Interviewer: What chemical problem does this site pose?

Designer: The target, a YdhG-like domain-containing protein from Bacteroidota, presents a glutamate-rich loop and strand beside a helix. A nanobody must pair with polar groups that water already satisfies, while covering scattered nonpolar patches. Every structure and outcome here is a computed prediction, not a laboratory measurement.

Interviewer: The target sequence is: MKNEKKNIQNVDDYLATLTPDQQRHLEKIRELVLSASPELEEGLNYSTPAYRTNGKLVVGIAAAKRHTGFYVMSEAVMNQFKDRLMEYELAKTSFSIPLDKVPSAELVKQIVLARTTENSNGKSKSTSK

The starting nanobody is: QVQLQESGGGLVQAGGSLRLSCAASGTGFSRYRMGWYRQAPGKQREWVAGITPGGSTAYADFVKGRFTISRDNAKNTVFLQMNSLKPEDTAVYYCNRMTWDENGNYGPWGKGTQVTVSS

Numbering runs sequentially along each chain, and all mutations are in the binder. First comes Arg33Asn, in CDR1. What does the arginine touch?

Designer: It hydrogen bonds to the backbone of target Leu34, Ser37, Pro38 and Leu40. The mutation is a predicted gain and is kept. Asparagine retains the Ser37 and Leu40 bonds, while binder Arg31 and Tyr32 now engage target Asp12. A compact amide may let CDR1 settle closer.

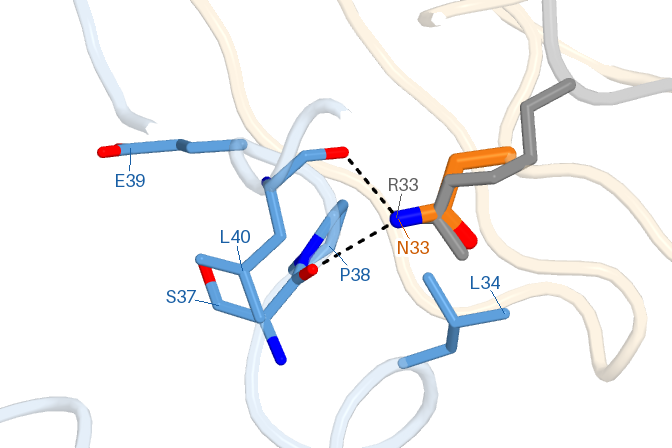
Arg33Asn beside target Leu34, Ser37, Pro38 and Leu40, with the old side chain gray, the new one orange and target residues blue. These views use one predicted model apiece and draw its polar contacts as dashes; the text follows the consensus of the predictions, so the two can differ.

Interviewer: What about Thr52Ser, Met98Pro and Tyr106Leu together?

Designer: Thr52, in CDR2, rests on target Pro38. In CDR3, Met98 lies against target Glu39 and Glu41, and Tyr106 hydrogen bonds to Glu41. Predicted binding is stronger, so all three stay. Pro98 and Leu106 both lean on Glu41, and the main-chain bond from position 98 to target Glu42 survives. The tyrosine's bond seems dispensable, but no single mutation can be credited.

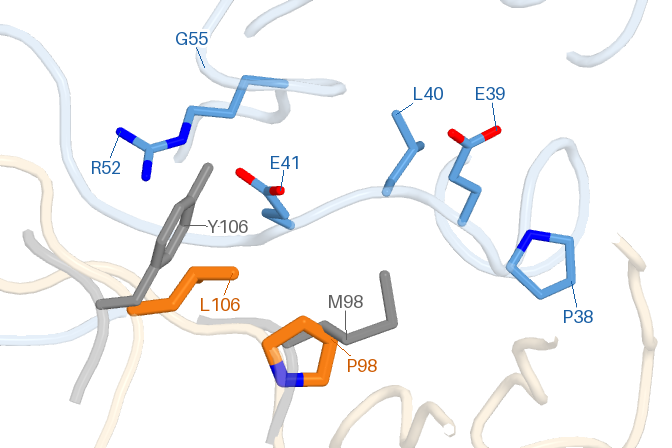
Met98Pro and Tyr106Leu near target Pro38, Glu39, Leu40 and Glu41.

Interviewer: And Ser52Arg?

Designer: The serine only grazes target Leu34, Ser35 and Pro38. This candidate is far inferior by the score, with no reliable binding pose. Arginine is probably too long for the gap.

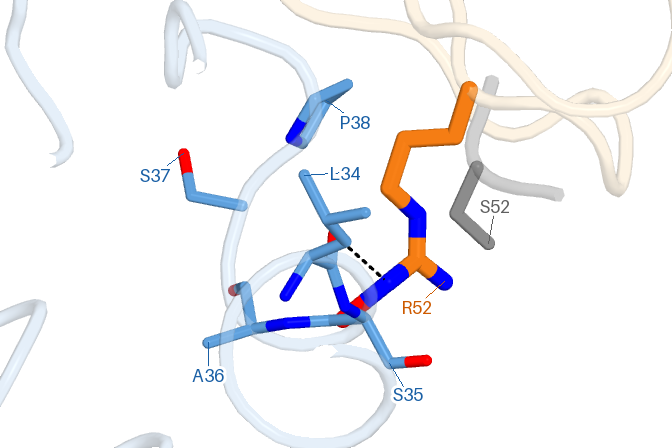
Ser52Arg beside target Leu34, Ser35 and Pro38.

Interviewer: How do Pro53Leu and Pro98Asp fare?

Designer: Pro53 lies against target Leu34, and Pro98 against Glu41. The predicted loss is large, and the placement becomes uncertain. An aspartate among the target's glutamates may be repelled, though the leucine could also be responsible.

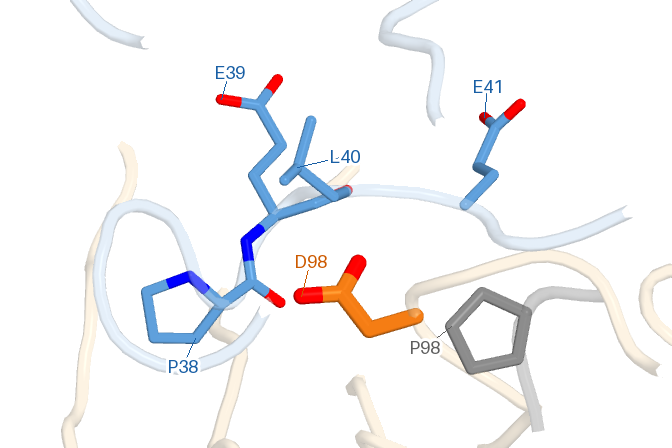
Pro98Asp laid onto the earlier design's pose, near target Glu39 and Glu41.

Interviewer: Next are Gly50Leu, Pro98Asn and Trp100Val.

Designer: Gly50 brushes target Pro38, and Pro98 still meets Glu41. Trp100 spreads across target Glu41 through Gly43, Ala50 through Arg52, and Leu57. The trio is expected to hurt badly and yields no trustworthy pose. Valine could hardly cover the indole's footprint, but the other mutations cloud that explanation.

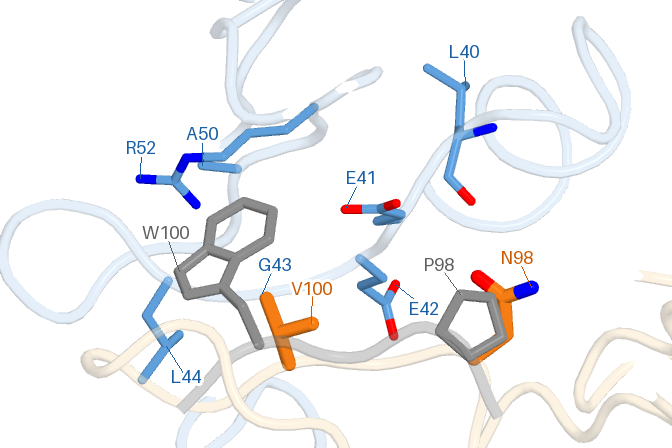
Trp100Val and Pro98Asn near target Glu41, Glu42, Ala50 and Arg52.

Interviewer: What of Ile51Leu, Ser56Asn and Thr57Ala, all in CDR2?

Designer: Ile51 and Thr57 skim target Pro38, while Ser56 contacts Ser35. Predicted binding is weaker. Asn56 bonds to the Ser35 backbone, but binder Arg31 and Asn33 lose bonds to the backbone of target Arg30 and Pro38, respectively. The new bond may not repay the disturbance to CDR1.

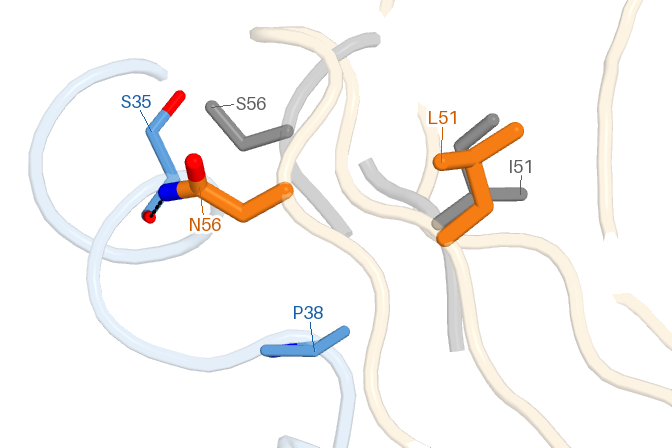
Ser56Asn and Ile51Leu near target Ser35 and Pro38.

Interviewer: And Asp101Asn with Gly107Ser?

Designer: Neither CDR3 residue touches the target consistently. The pair is predicted to boost binding and joins the best design so far. The replacements make no lasting contact either, and Trp100 loses its bond to the target's Leu44 backbone, so contacts don't explain the gain. Removing negative charge near an acidic surface might contribute.

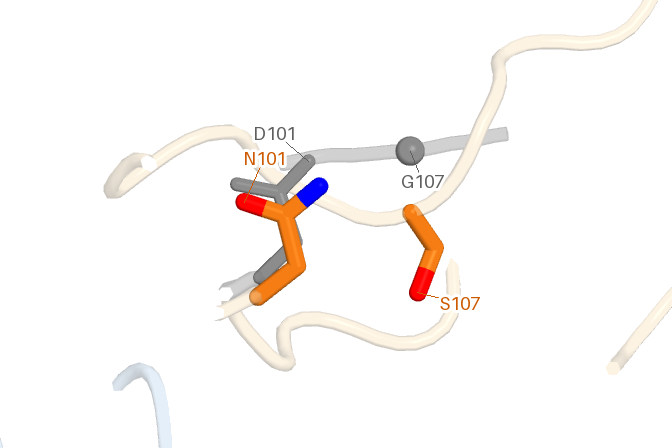
Asp101Asn and Gly107Ser, with no target residue close enough to be drawn.

Interviewer: What happens with Tyr32Gln, Thr99Tyr and Trp100Glu?

Designer: Tyr32 hydrogen bonds to target Asp12, Thr99 rests on Glu42, and Trp100 covers its broad patch. This candidate suffers a large predicted loss and has no dependable pose. Trading an aromatic ring for an acid beside glutamates is a plausible cause, though it isn't isolated.

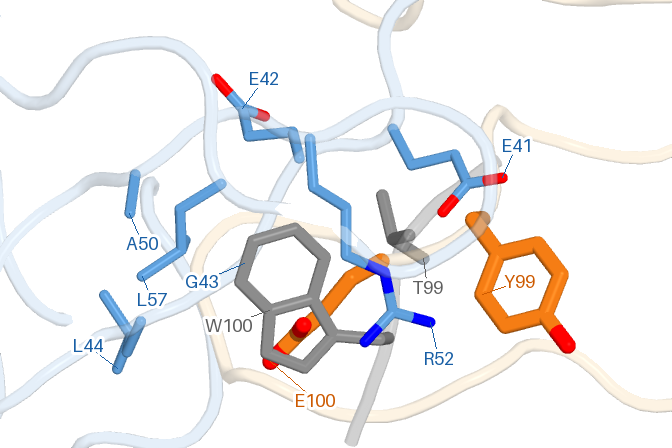
Trp100Glu and Thr99Tyr laid onto the earlier design's pose, near target Glu41, Glu42, Arg52 and Leu57.

Interviewer: How about Ser52Gln?

Designer: In the best design so far, the serine nestles against target Leu34. Glutamine is predicted to diminish binding sharply, leaving the pose unresolved. Since serine and threonine fit while neutral glutamine and charged arginine don't, size looks like the limit.

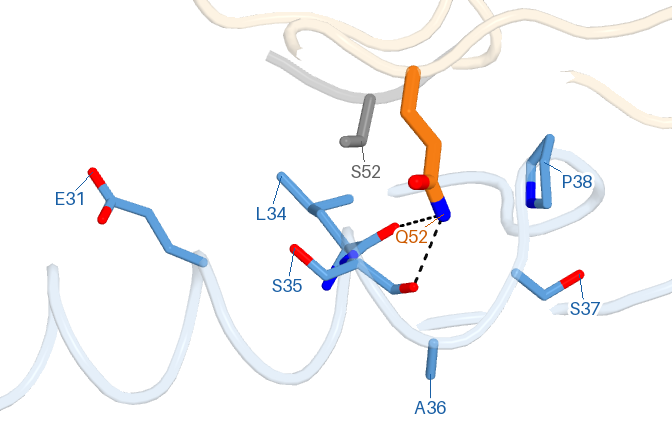
Ser52Gln beside target Leu34, Ser35 and Pro38.

Interviewer: Then Arg31Lys with Asn33Tyr?

Designer: Arg31 forms salt bridges with target Asp12 and Glu27, and Asn33 bonds to the Pro38 and Leu40 backbone. Predicted binding is much weaker, with no credible docking. Lysine keeps the charge, so I suspect the rigid tyrosine ring crowds the loop, but either could matter.

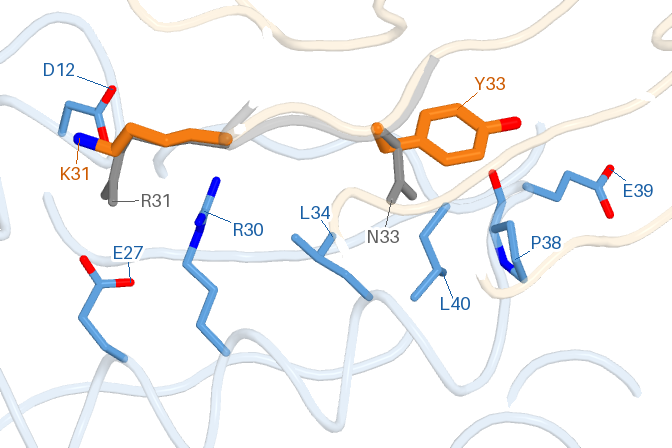
Asn33Tyr and Arg31Lys laid onto the earlier design's pose, near target Asp12, Glu27, Pro38 and Leu40.

Interviewer: What does Gly50Ile do alone?

Designer: The glycine makes only glancing contact with target Pro38. The candidate is inferior by the score. Isoleucine does press against Pro38, but binder Asn33 loses its bonds to Pro38 and Leu40, bonding to the Leu34 backbone instead. The added bulk seems to displace a more useful interaction.

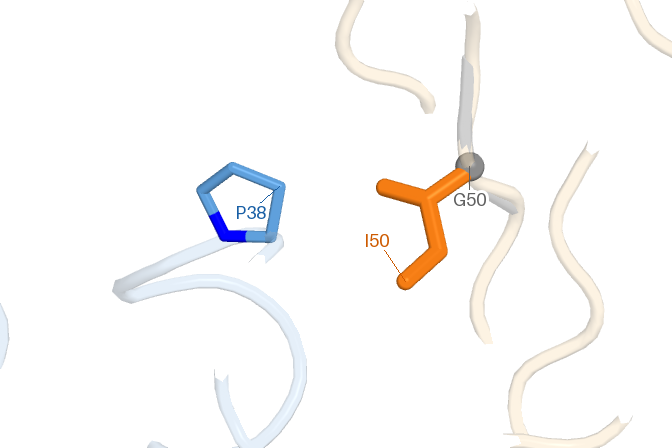
Gly50Ile beside target Pro38, with the old binder laid onto the new pose.

Interviewer: And Tyr32Ile with Gly50Arg?

Designer: They replace the tyrosine bonded to target Asp12 and that same glycine near Pro38. The combination is expected to hurt greatly, and no convincing pose emerges. Crowding at position 50 would fit the isoleucine and leucine results, although the tyrosine's loss could contribute.

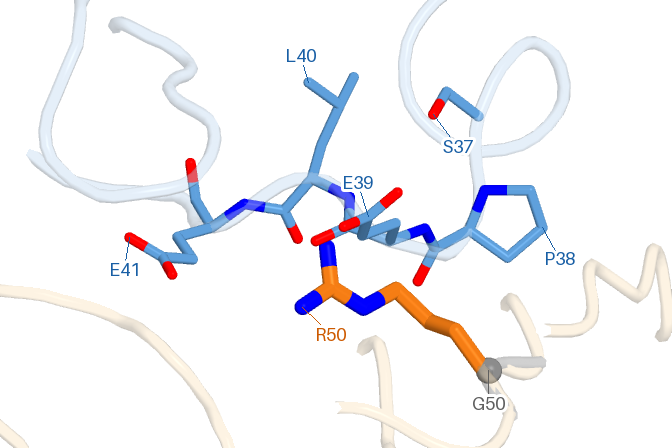
Gly50Arg laid onto the earlier design's pose, near target Pro38, Glu39 and Leu40.

Interviewer: What about Tyr32Val with Pro98Gln?

Designer: Tyr32 again holds target Asp12, while Pro98 lies on Glu41 and pairs with the Glu42 main chain. These mutations are expected to help, and both carry forward. Val32 only brushes the target, but Gln98 keeps proline's contacts and adds bonds to the backbone of Pro38, Glu39 and Leu40. Binder Asn33 and Trp100 regain their bonds to target Ser37 and Leu44. Glutamine's reach may be what matters, though the pair isn't separated.

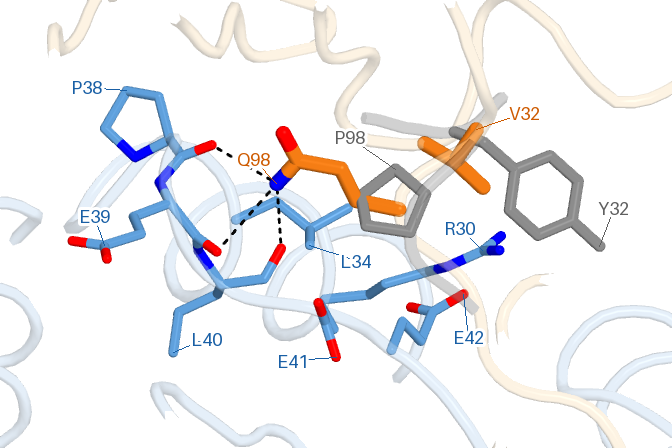
Pro98Gln and Tyr32Val near target Leu34, Pro38, Glu39, Leu40 and Glu41.

Interviewer: And Pro53Ala?

Designer: The proline sits against target Leu34. The result is a predicted loss. Alanine makes no persistent contact, and binder Gln98 loses its bond to target Glu39. The ring probably supplies both nonpolar contact and loop stiffness.

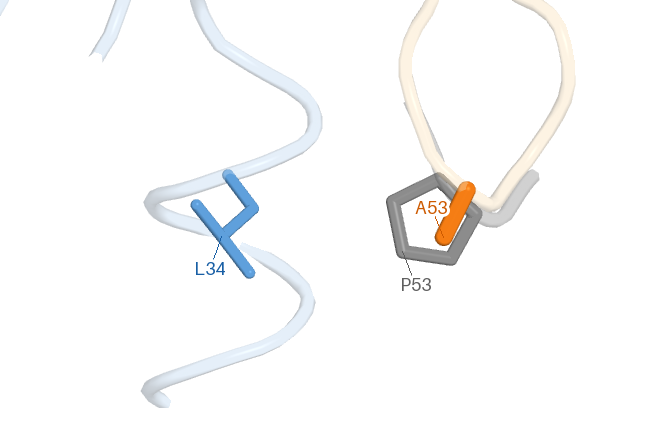
Pro53Ala beside target Leu34.

Interviewer: How does Asn33Asp fare?

Designer: Asn33 bonds to the backbone of target Ser37, Pro38 and Leu40. With aspartate, predicted binding is far weaker and the pose is no longer reliable. The shape is similar, but aspartate cannot donate hydrogen bonds to carbonyls as asparagine and arginine can, and it brings negative charge toward an acidic loop.

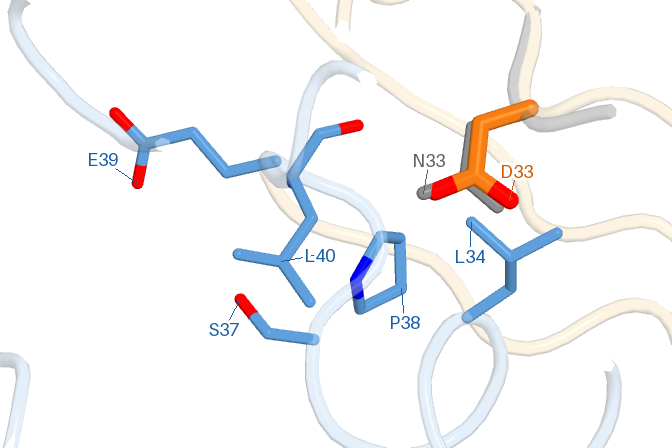
Asn33Asp laid onto the earlier design's pose, near target Ser37, Pro38, Glu39 and Leu40.

Interviewer: Which design is best overall?

Designer: The one carrying Tyr32Val, Arg33Asn, Thr52Ser, Met98Gln, Asp101Asn, Tyr106Leu and Gly107Ser. It is far superior to the start by the score, and its interface is predicted with confidence.

Its sequence is: QVQLQESGGGLVQAGGSLRLSCAASGTGFSRVNMGWYRQAPGKQREWVAGISPGGSTAYADFVKGRFTISRDNAKNTVFLQMNSLKPEDTAVYYCNRQTWNENGNLSPWGKGTQVTVSS

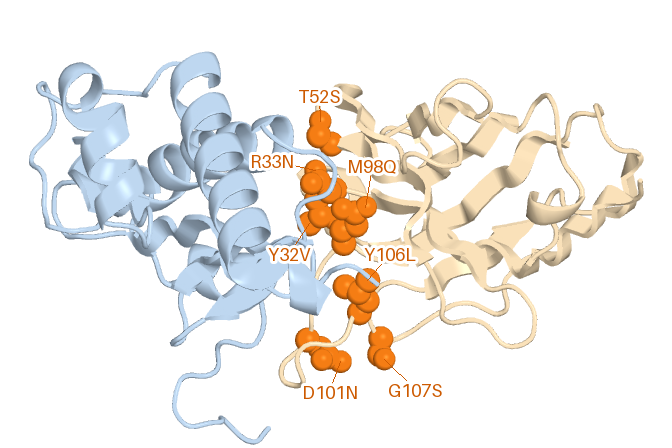
The final complex, with the target pale blue, the binder pale orange and side chains that differ from the start as orange spheres.

Interviewer: So what does this target want from a binder?

Designer: The predictions favor neutral hydrogen-bond donors, Asn33 and Gln98, facing the target's backbone from Ser37 to Leu40. They retain a broad aromatic at binder position 100, over the strands and with its main chain paired to target Glu42, though that residue is never mutated alone. Around this core, binder Arg31 pairs with target Asp12, Pro53 covers Leu34, and Leu106 rests on Glu41. They favor glycine at binder position 50 and a small residue at 52, and disfavor bulk at either position or acidic side chains facing the glutamate-rich loop.